How does a binder cover a greasy patch of protein without stranding the charges around its rim? This site on an ABM domain-containing protein from Actinomycetota poses that problem. Its strands and helices present valine, isoleucine, methionine and phenylalanine, close to a lysine, a glutamate and an acidic loop. Burying nonpolar surface is generally favorable, but a charged group taken out of water needs a new partner.

The target sequence is: MKTIVVRYQVKPNRADENQQLIEAVFAQLDEREPEGFTYKVFRLEDGVSFIHVVIEHDVDHADSLQAVPAFQAFVADIADRCDVPPVAMGATVVGGYR

The starting binder is a nanobody of 126 residues: QVQLVESGGGLVQAGDSLRLSCAASGRTFSGHAFGWFRQALGKEREFVAVISADGSSTYYTDSVKGRFTISRDNAKNTVYLQMNSLKPEDTAVYYCARLLILIEGIFPTESTYSYWGQGTQVTVSS

The predicted pose of the binder on its target:
């Protein structure tokens, strides 16, 4: 099991665009139903900070989030959308509820 | 079980070439990005090269640009590192690794990889 947490801050005038791109990712995930990972995205109440959590449950059976075309579209110009660039960090799940 | 098996290391002289291979088993290869890291004696593991899942994007650390080429063969579930014009400072254990996420403009770190191989030694003598 591997967990990655990504945090970044977008330019204020690009924040709704960033969210729309993420919503397109989840629409494709709902359609394609890839297996083996949990993916959640949070837009913080400052309106510009985003946190992504990816948990790969079983590496032998996990499909690739990066193979999803809407995810590729989301990451394609993410540097241009950001005031604070993405920082990715590995994490350990210490617990979960629901 | 996922396994990443590196091969192709050895002892060579400065100016020589080597090709490293990383064989992946199971589903771990398809749709995933892969990279090479290296660790010289007494140093931290450092990024060398990364290739996107479809092979369309590659990135290199500055010290290997123009000399090293990362490639992949999806039919064989294998990633390669062609190392040309080797220098003594390229001496290290070379590790293959699978990325969970590849983001353009962000160099992968140890914390963003889901799997590592056991490594293969490359030694370049003067």
């Amino acid at each position: 099991m591997k967990t990655i947490v990504v945090r970044y801050q977008v330019k204020p005038n690009r924040a709704d665009e960033n969210q729309q791109l993420i919503e397109a990712v989840f629409a494709q995930l709902d359609e394609r139903e890839p297996e083996g990972f949990t993916y959640k995205v949070f837009r913080l109440e400052d309106g510009v900070s985003f946190i992504h959590v990816v948990i790969e449950h079983d590496v032998d059976h996990a499909d690739s989030l990066q193979a999803v075309p809407a995810f590729q579209a989301f990451v394609a110009d993410i540097a241009d959308r950001c005031d604070v660039p993405p920082v990715a960090m590995g994490a350990t799940v210490v617990g979960g509820y629901r | 079980q996922v396994q990443l098996v590196e091969s192709g290391g050895g002892l060579v002289q400065a100016g020589d070439s080597l090709r490293l291979s990383c064989a992946a088993s199971g589903r771990t290869f398809s749709g995933h990005a892969f990279g090479w890291f290296r660790q010289a004696l007494g140093k931290e593991r450092e990024f060398v090269a990364v290739i996107s899942a479809d092979g369309s994007s590659t990135y290199y650390t500055d010290s290997v640009k123009g000399r090293f080429t990362i490639s992949r063969d999806n039919a064989k579930n294998t990633v390669y590192l062609q190392m040309n014009s080797l220098k003594p400072e390229d001496t290290a254990v070379y590790y293959c690794a699978r990325l969970l996420i590849l983001i353009e403009g962000i160099f992968p770190t140890e914390s963003t990889y889901s799997y590592w191989g056991q490594g293969t030694q490359v030694t370049v003598s003067s």

Numbering runs sequentially along each chain and follows no antibody scheme. Mutations are always in the binder, whose variable loops are CDR1, CDR2 and CDR3. All structures and binding outcomes here come from evaluating computed interfaces, and none is measured. Each round modifies the current lead, the best design so far, beginning with the starting nanobody.

Problem 1. L102 in CDR3 makes a backbone hydrogen bond to target Q66. True or false: relative to the current lead, L102F is predicted to favor binding.

Solution. False; predicted binding is essentially unaffected, and the lead stays. F102 makes the same bond, which plausibly tolerates the swap because it comes from the main chain.

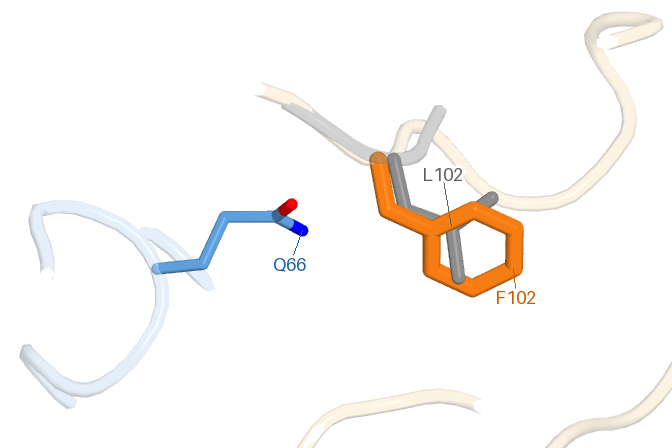
L102F beside target Q66, with the old side chain gray, the new one orange and the target blue. Each close-up shows one of several predicted models, with close polar atoms joined by dashes; some don't hold up in repeat predictions, and the text doesn't count them.

Problem 2. L100I and S111D come together in CDR3. L100 rests on target I4, V54 and E56, while S111 touches target M89 and makes backbone hydrogen bonds to K2 and G90. Is this variant an improvement or a regression?

Solution. Neither; it is predicted to perform on par and is not kept. Its placement on the target is uncertain, so contacts cannot explain the tie.

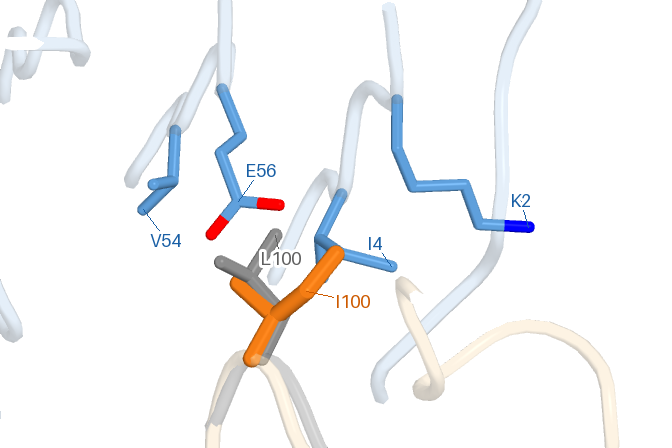
L100I with target K2, I4, V54 and E56.

Problem 3. A53 in CDR2 has no steady target contact, and S111 meets target K2, M89 and G90. Claim: A53P with S111V makes a better binder than the current lead. Agree or disagree?

Solution. Agree, it is predicted to bind better, and both mutations carry forward. P53 lies against target Q66. V111 keeps the contacts with target K2 and M89 but loses the bond to G90. Binder Q1 trades its hydrogen bond to target D60 for packing, and binder T112 leaves target A88. Added nonpolar surface may outweigh the losses, though neither mutation can take the credit alone.

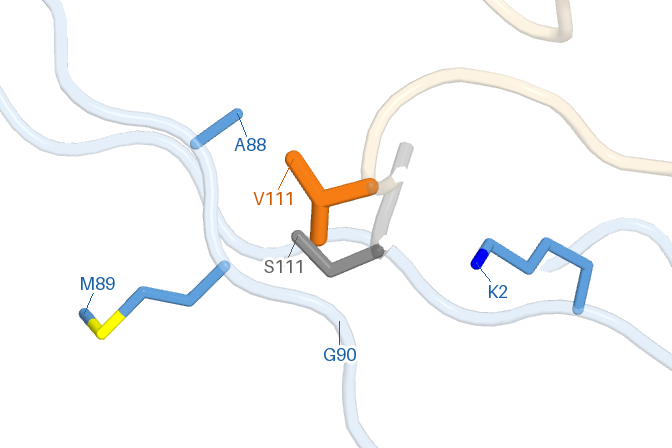
S111V with target K2, A88, M89 and G90.

Problem 4. R27 in CDR1 touches target H61 and forms a salt bridge with D63, while L100 sits against target K2, I4, V54 and E56. Estimate whether R27Y with L100R improves, impairs or maintains binding.

Solution. It likely impairs binding severely, and the lead stays. No reliable bound structure emerges. Tyrosine cannot form the salt bridge, and arginine may be costly to bury beside target I4 and V54, so either could be responsible.

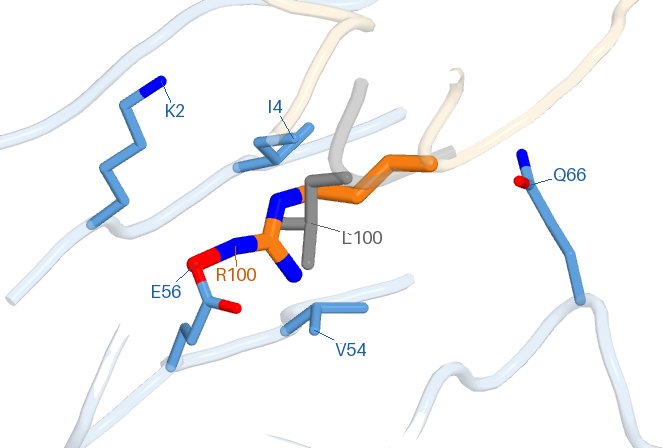
L100R with target K2, I4, V54, E56 and Q66.

Problem 5. In CDR3, I106 contacts target A79 and P86, and S114 hydrogen-bonds to target E56. Assess whether I106T with S114E damages binding.

Solution. It does; predicted binding suffers, and the pair is dropped. The new contacts are unresolved. Threonine may weaken a nonpolar contact, and glutamate may be repelled by target E56.

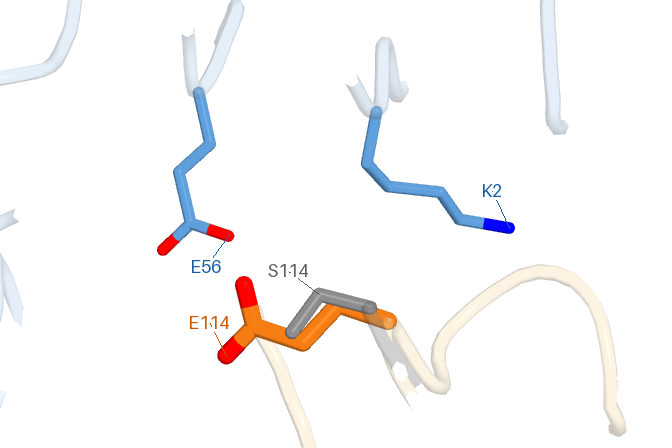
S114E with target K2 and E56.

Problem 6. L100 still touches target K2, I4, V54 and E56, and S114 still bonds to target E56. True or false: L100V with S114A is expected to favor binding.

Solution. True, and this becomes the current lead. V100 contacts target I4 and E56, while A114 settles against target V59. Binder V2 loses its contacts with target V59 and D60, and binder R27 no longer rests on target H61. Compact nonpolar side chains may fit this region better, but their separate effects are unknown.

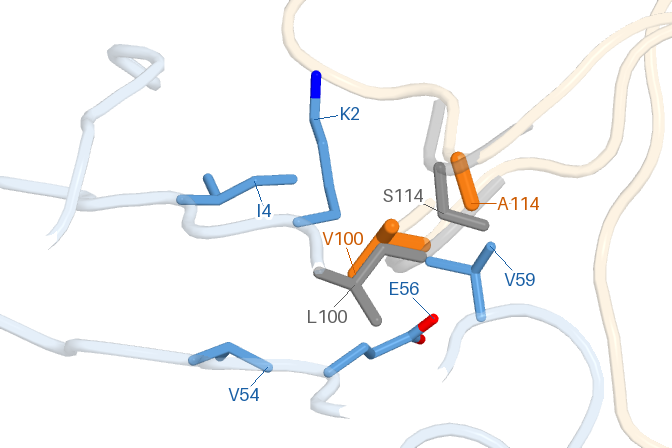
L100V and S114A with target K2, I4, V54, E56 and V59.

Problem 7. G31 in CDR1 makes a backbone hydrogen bond to target S64. In terms of binding, is G31T an improvement or a regression over the current lead?

Solution. A large predicted regression, so glycine stays. T31 keeps the bond, but other contacts rearrange: target E56 gains a hydrogen bond from binder H32 and loses its contact with binder V100, and binder A114 moves from target V59 to K2. The harm may be indirect, as the local contact does not explain it.

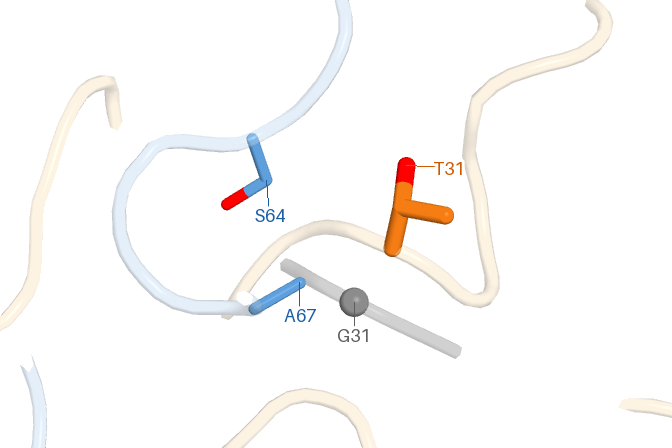
G31T with target S64 and A67.

Problem 8. In CDR3, E104 touches target A79, while V111 covers target A88, M89 and G90 and bonds through its backbone to K2. Claim: E104Y with V111M makes a better binder. Agree or disagree?

Solution. Disagree; it is predicted to bind worse and is set aside. Y104 only grazes target V75, A76 and I78. M111 retains target K2 and M89 but loses A88 and G90. Although binder I103 gains contact with target V6 and P86, one or both larger side chains may sit less snugly.

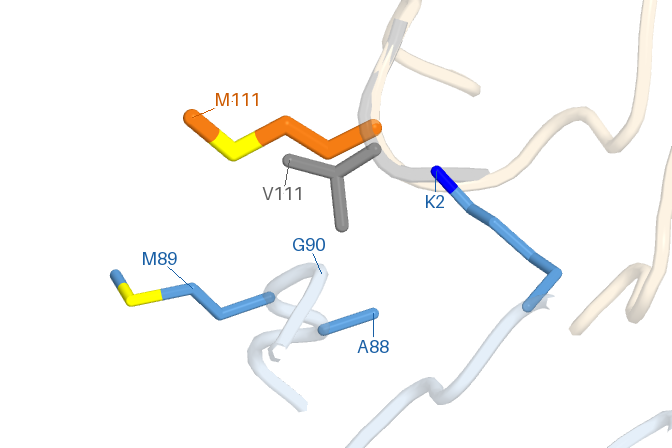
V111M with target K2, A88, M89 and G90.

Problem 9. T28 in CDR1 lightly brushes target A62 and D63, and I101 in CDR3 leans on target F71. Estimate whether T28V with I101S improves, impairs or maintains binding.

Solution. It likely impairs binding greatly, and the lead is unchanged. The variant cannot be placed with confidence. Serine offers little nonpolar surface to an aromatic ring, making I101S a reasonable suspect, although T28V may contribute.

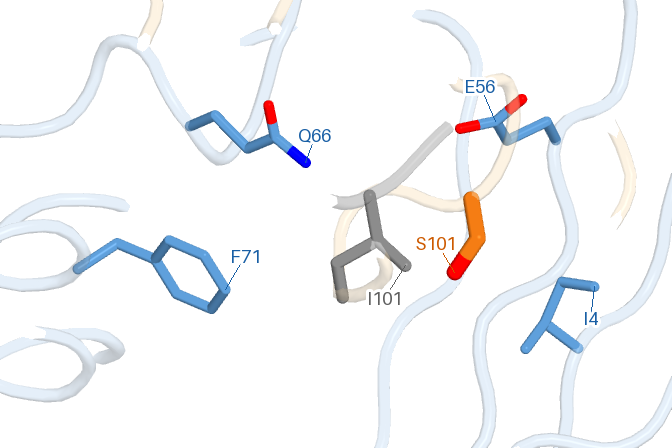
I101S with target I4, E56, Q66 and F71.

Problem 10. R98 in CDR3 forms a salt bridge with target E56 and a hydrogen bond to the backbone of target V59. I106 now lies on target V6, P86 and A88. Assess whether R98D with I106L damages binding.

Solution. It does; predicted binding suffers badly, and neither is kept. The bound arrangement is uncertain. Reversing the charge probably turns attraction to target E56 into repulsion, and the effect of leucine cannot be separated out.

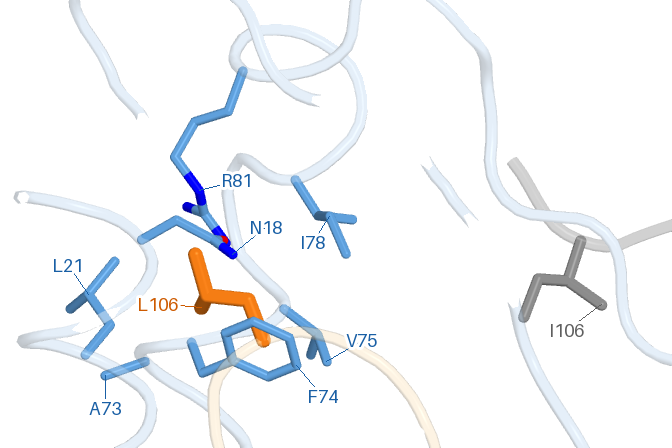
I106L, with the variant laid onto the earlier design's pose, and target N18, L21, F74, V75, I78 and R81.

Problem 11. P108 in CDR3 makes no lasting contact with the target. True or false: relative to the current lead, P108S would favor binding.

Solution. True, by a large predicted margin, and this becomes the current lead. S108 has no steady contact either, but binder I106 now also reaches target V87. Proline restricts the backbone, so replacing it may let the loop seat better. The contacts alone hardly account for so large a gain.

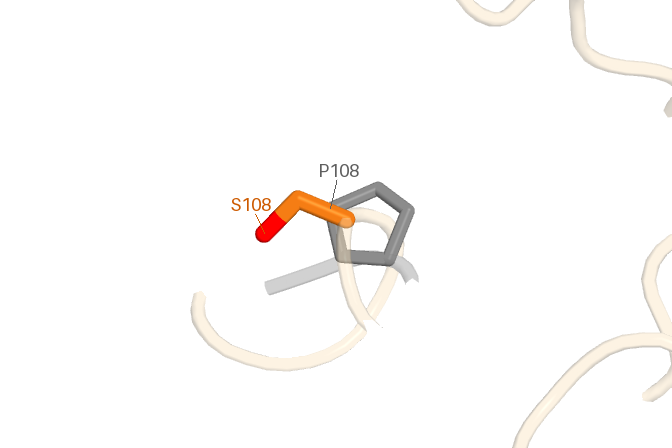
P108S, with no target residue close enough to be drawn.

Problem 12. L102 bonds through its backbone to target Q66, and I106 covers target V6, P86, V87 and A88. Is L102T with I106P an improvement or a regression?

Solution. A steep predicted regression, and the lead stays. There is no dependable pose to inspect. Proline could distort the loop and sacrifice isoleucine's packing, while threonine could disturb the backbone near target Q66.

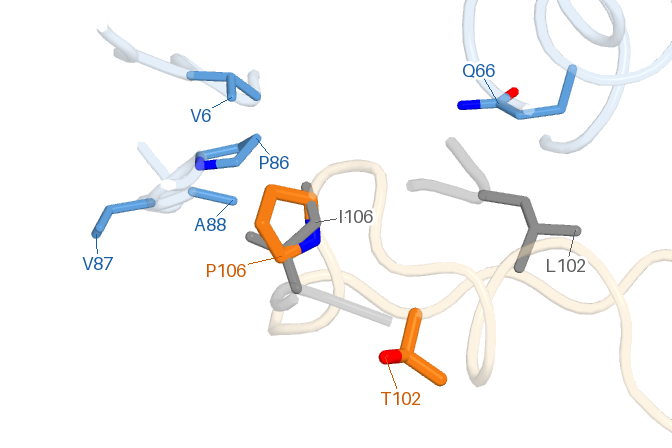
I106P and L102T with target V6, Q66, P86, V87 and A88.

Problem 13. H32 in CDR1 touches target S64 and bonds to the backbone of A62, while R98 engages target E56 and V59. Claim: H32W with R98N makes a better binder. Agree or disagree?

Solution. Disagree; it is predicted to bind far worse and is discarded. W32 spreads over target A62, D63 and S64 without the hydrogen bond, and N98 finds no steady partner. The pose shifts, and binder V2, Y113 and A114 lose contacts with target D60, K2 and V59, respectively. As in round 10, losing the salt bridge is a plausible cause, though again it is not isolated.

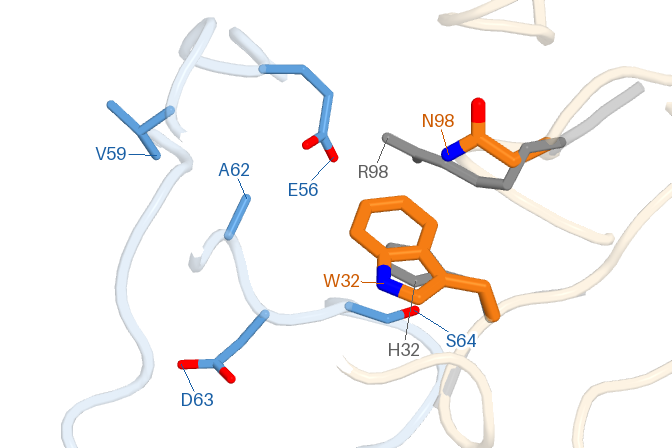
H32W and R98N with target E56, V59, A62, D63 and S64.

Problem 14. R27 pairs with target D63 and bonds to the backbone of H61, while A114 touches target V59. Estimate whether R27K with A114W improves, impairs or maintains binding.

Solution. It likely impairs binding sharply, so the lead stands. K27 keeps only the salt bridge. W114 stretches across target K2, T3, I4, V54 and E56, and binder Q1, E104 and Y115 gain contacts. However, binder R98 loses its bond to target V59, and binder V2 and V100 leave target D60 and E56, respectively. Tryptophan may be displacing interactions worth more than those it adds.

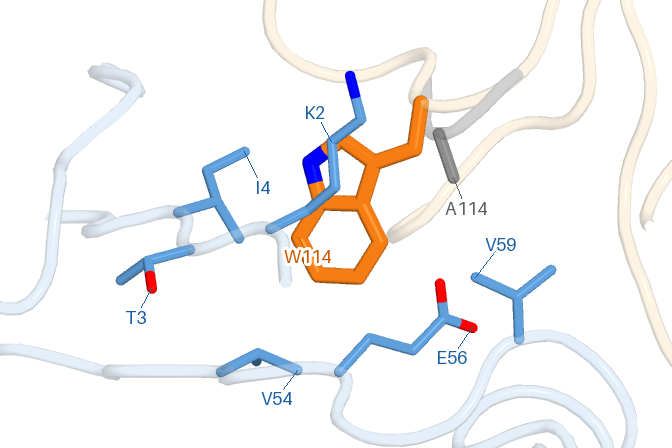
A114W with target K2, T3, I4, V54, E56 and V59.

Problem 15. In CDR3, I101 rests on target F71, and E110 just skims target K2. Assess whether I101L with E110I damages binding.

Solution. It does; computed binding suffers heavily, and both are dropped. No trustworthy contacts are available to explain it. The fit against target F71 may depend on isoleucine's shape, or the loop may need a polar residue at 110.

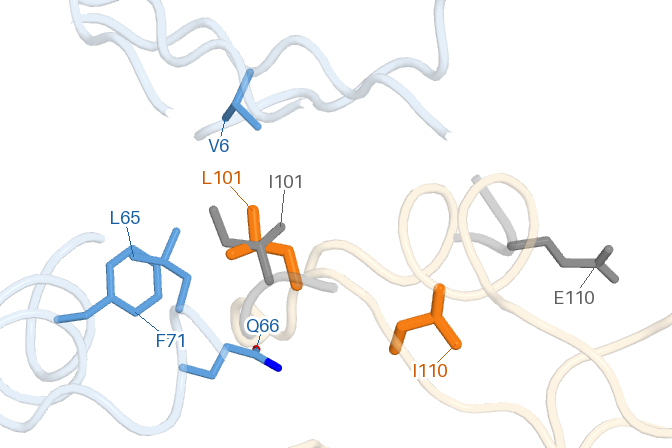
I101L and E110I with target V6, L65, Q66 and F71.

Problem 16. L102 still makes its backbone hydrogen bond to target Q66. True or false: L102T on its own would favor binding.

Solution. False; it is predicted to disfavor binding strongly, and leucine stays. T102 keeps the bond, but the binder shifts on the target. Unlike leucine and phenylalanine, threonine branches at the beta carbon, next to the backbone, which may alter the loop's shape. This mutation could have been enough to cause the loss in round 12.

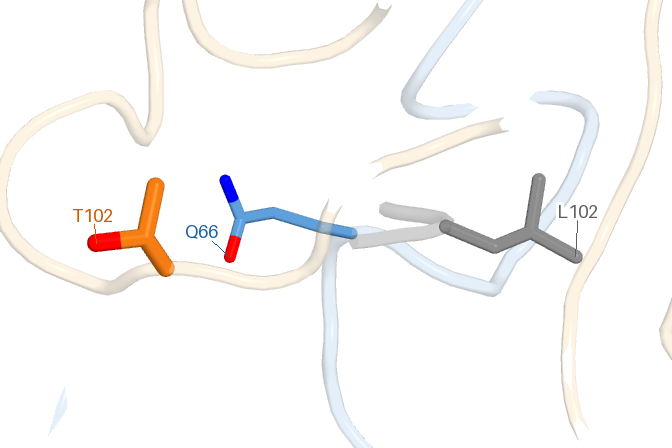
L102T with target Q66, the old binder laid onto the new pose.

Problem 17. G31 bonds through its backbone to target S64. Is G31I an improvement or a regression over the current lead?

Solution. Neither; modelled binding is on par, and glycine remains. I31 keeps the bond and adds packing against target D63 and S64. Binder V2 gains a backbone bond to target D60, and binder I103 reaches target F71, without evident benefit. Size or branching alone therefore seems unlikely to explain G31T, although that was tried on an earlier lead.

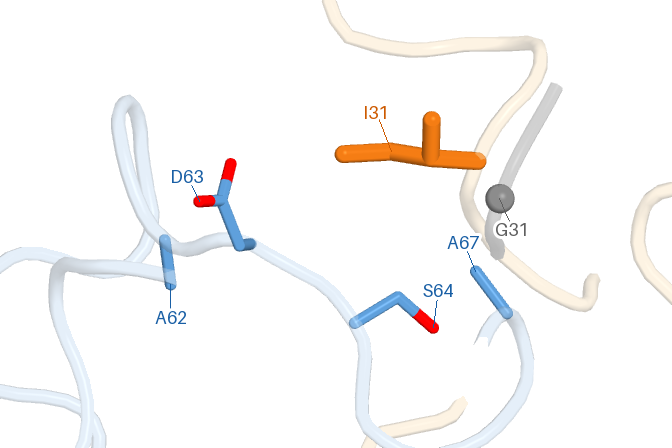
G31I with target A62, D63, S64 and A67.

Problem 18. In CDR3, G105 makes glancing contact with target P86, and Y113 forms a backbone hydrogen bond to target K2. Claim: G105R with Y113L makes a better binder. Agree or disagree?

Solution. Disagree; it is predicted to bind much worse, and the lead holds. Where the variant sits is unclear. Glycine may permit a turn that arginine resists, or the tyrosine ring may brace the loop.

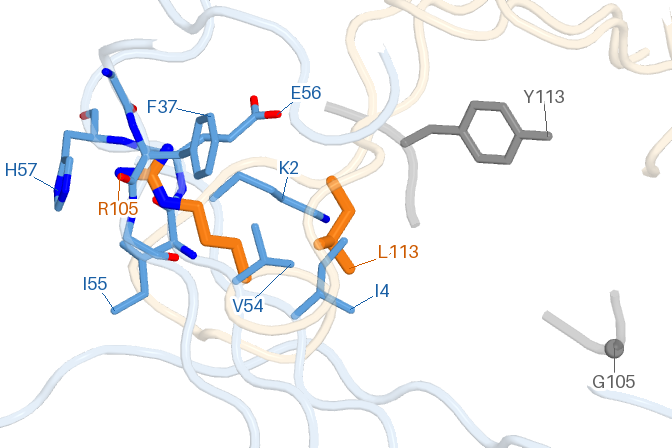
Y113L and G105R, with the variant laid onto the earlier design's pose, and target K2, I4, F37, V54, E56 and H57.

Problem 19. L102 meets target Q66 through a backbone hydrogen bond. Estimate whether L102I improves, impairs or maintains binding.

Solution. It likely impairs binding severely and is not kept. I102 retains the bond and even adds packing against target Q66, so the contacts do not explain the loss. Isoleucine shares threonine's beta branch, which supports the inference that this position is sensitive to crowding near the backbone.

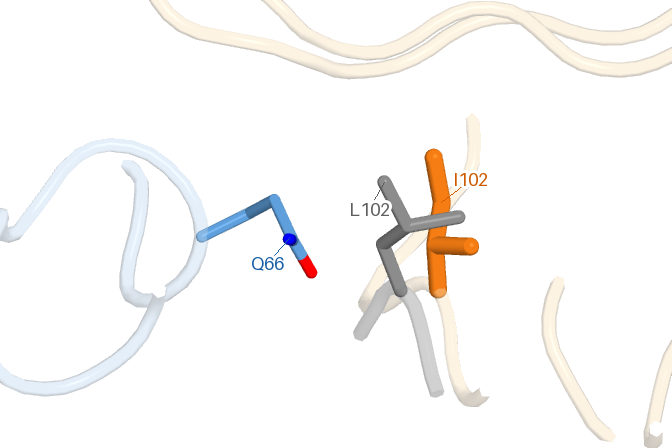
L102I with target Q66.

The best design overall comes from round 11 and carries A53P, L100V, P108S, S111V and S114A. It is predicted to bind far better than the starting nanobody, and its interface is modelled with confidence.

Its sequence is: QVQLVESGGGLVQAGDSLRLSCAASGRTFSGHAFGWFRQALGKEREFVAVISPDGSSTYYTDSVKGRFTISRDNAKNTVYLQMNSLKPEDTAVYYCARLVILIEGIFSTEVTYAYWGQGTQVTVSS

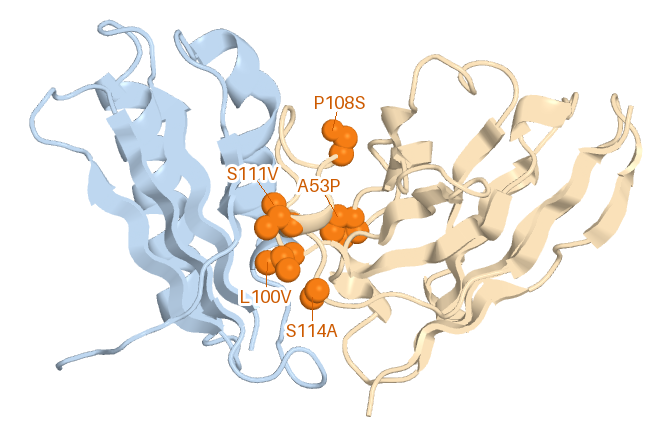
The whole final complex, with the target pale blue, the binder pale orange and the side chains that differ from the start as orange spheres.

The predictions favor a binder whose CDR3 covers the target's nonpolar surface with aliphatic side chains. Binder V100 lies on target I4, V54 and E56, I101 on target F71, I103 on target I78 and P86, and I106 on target V6 and P86 through A88. Compact residues complete the patch, with V111 on target A88 and M89 and A114 on target V59. Serine is favored over proline at binder position 108, the only gain traced to a single mutation.

At the rim, the predictions favor arginines facing acids: binder R98 with target E56, and binder R27 with target D63. Both also bond to the target's backbone, as does binder H32. Further hydrogen bonds run from the binder's backbone at G31 to target S64, at L102 to target Q66, and at V111 and Y113 to target K2. Position 102 appears to suit leucine or phenylalanine.

The clearest things to avoid in the binder are threonine or isoleucine at 102 and threonine at 31, each predicted to be harmful alone. With less certainty, because the mutations came in pairs, the predictions also disfavor replacing R27, R98, I101 or I106, and placing arginine at 100, methionine at 111, or glutamate or tryptophan at 114.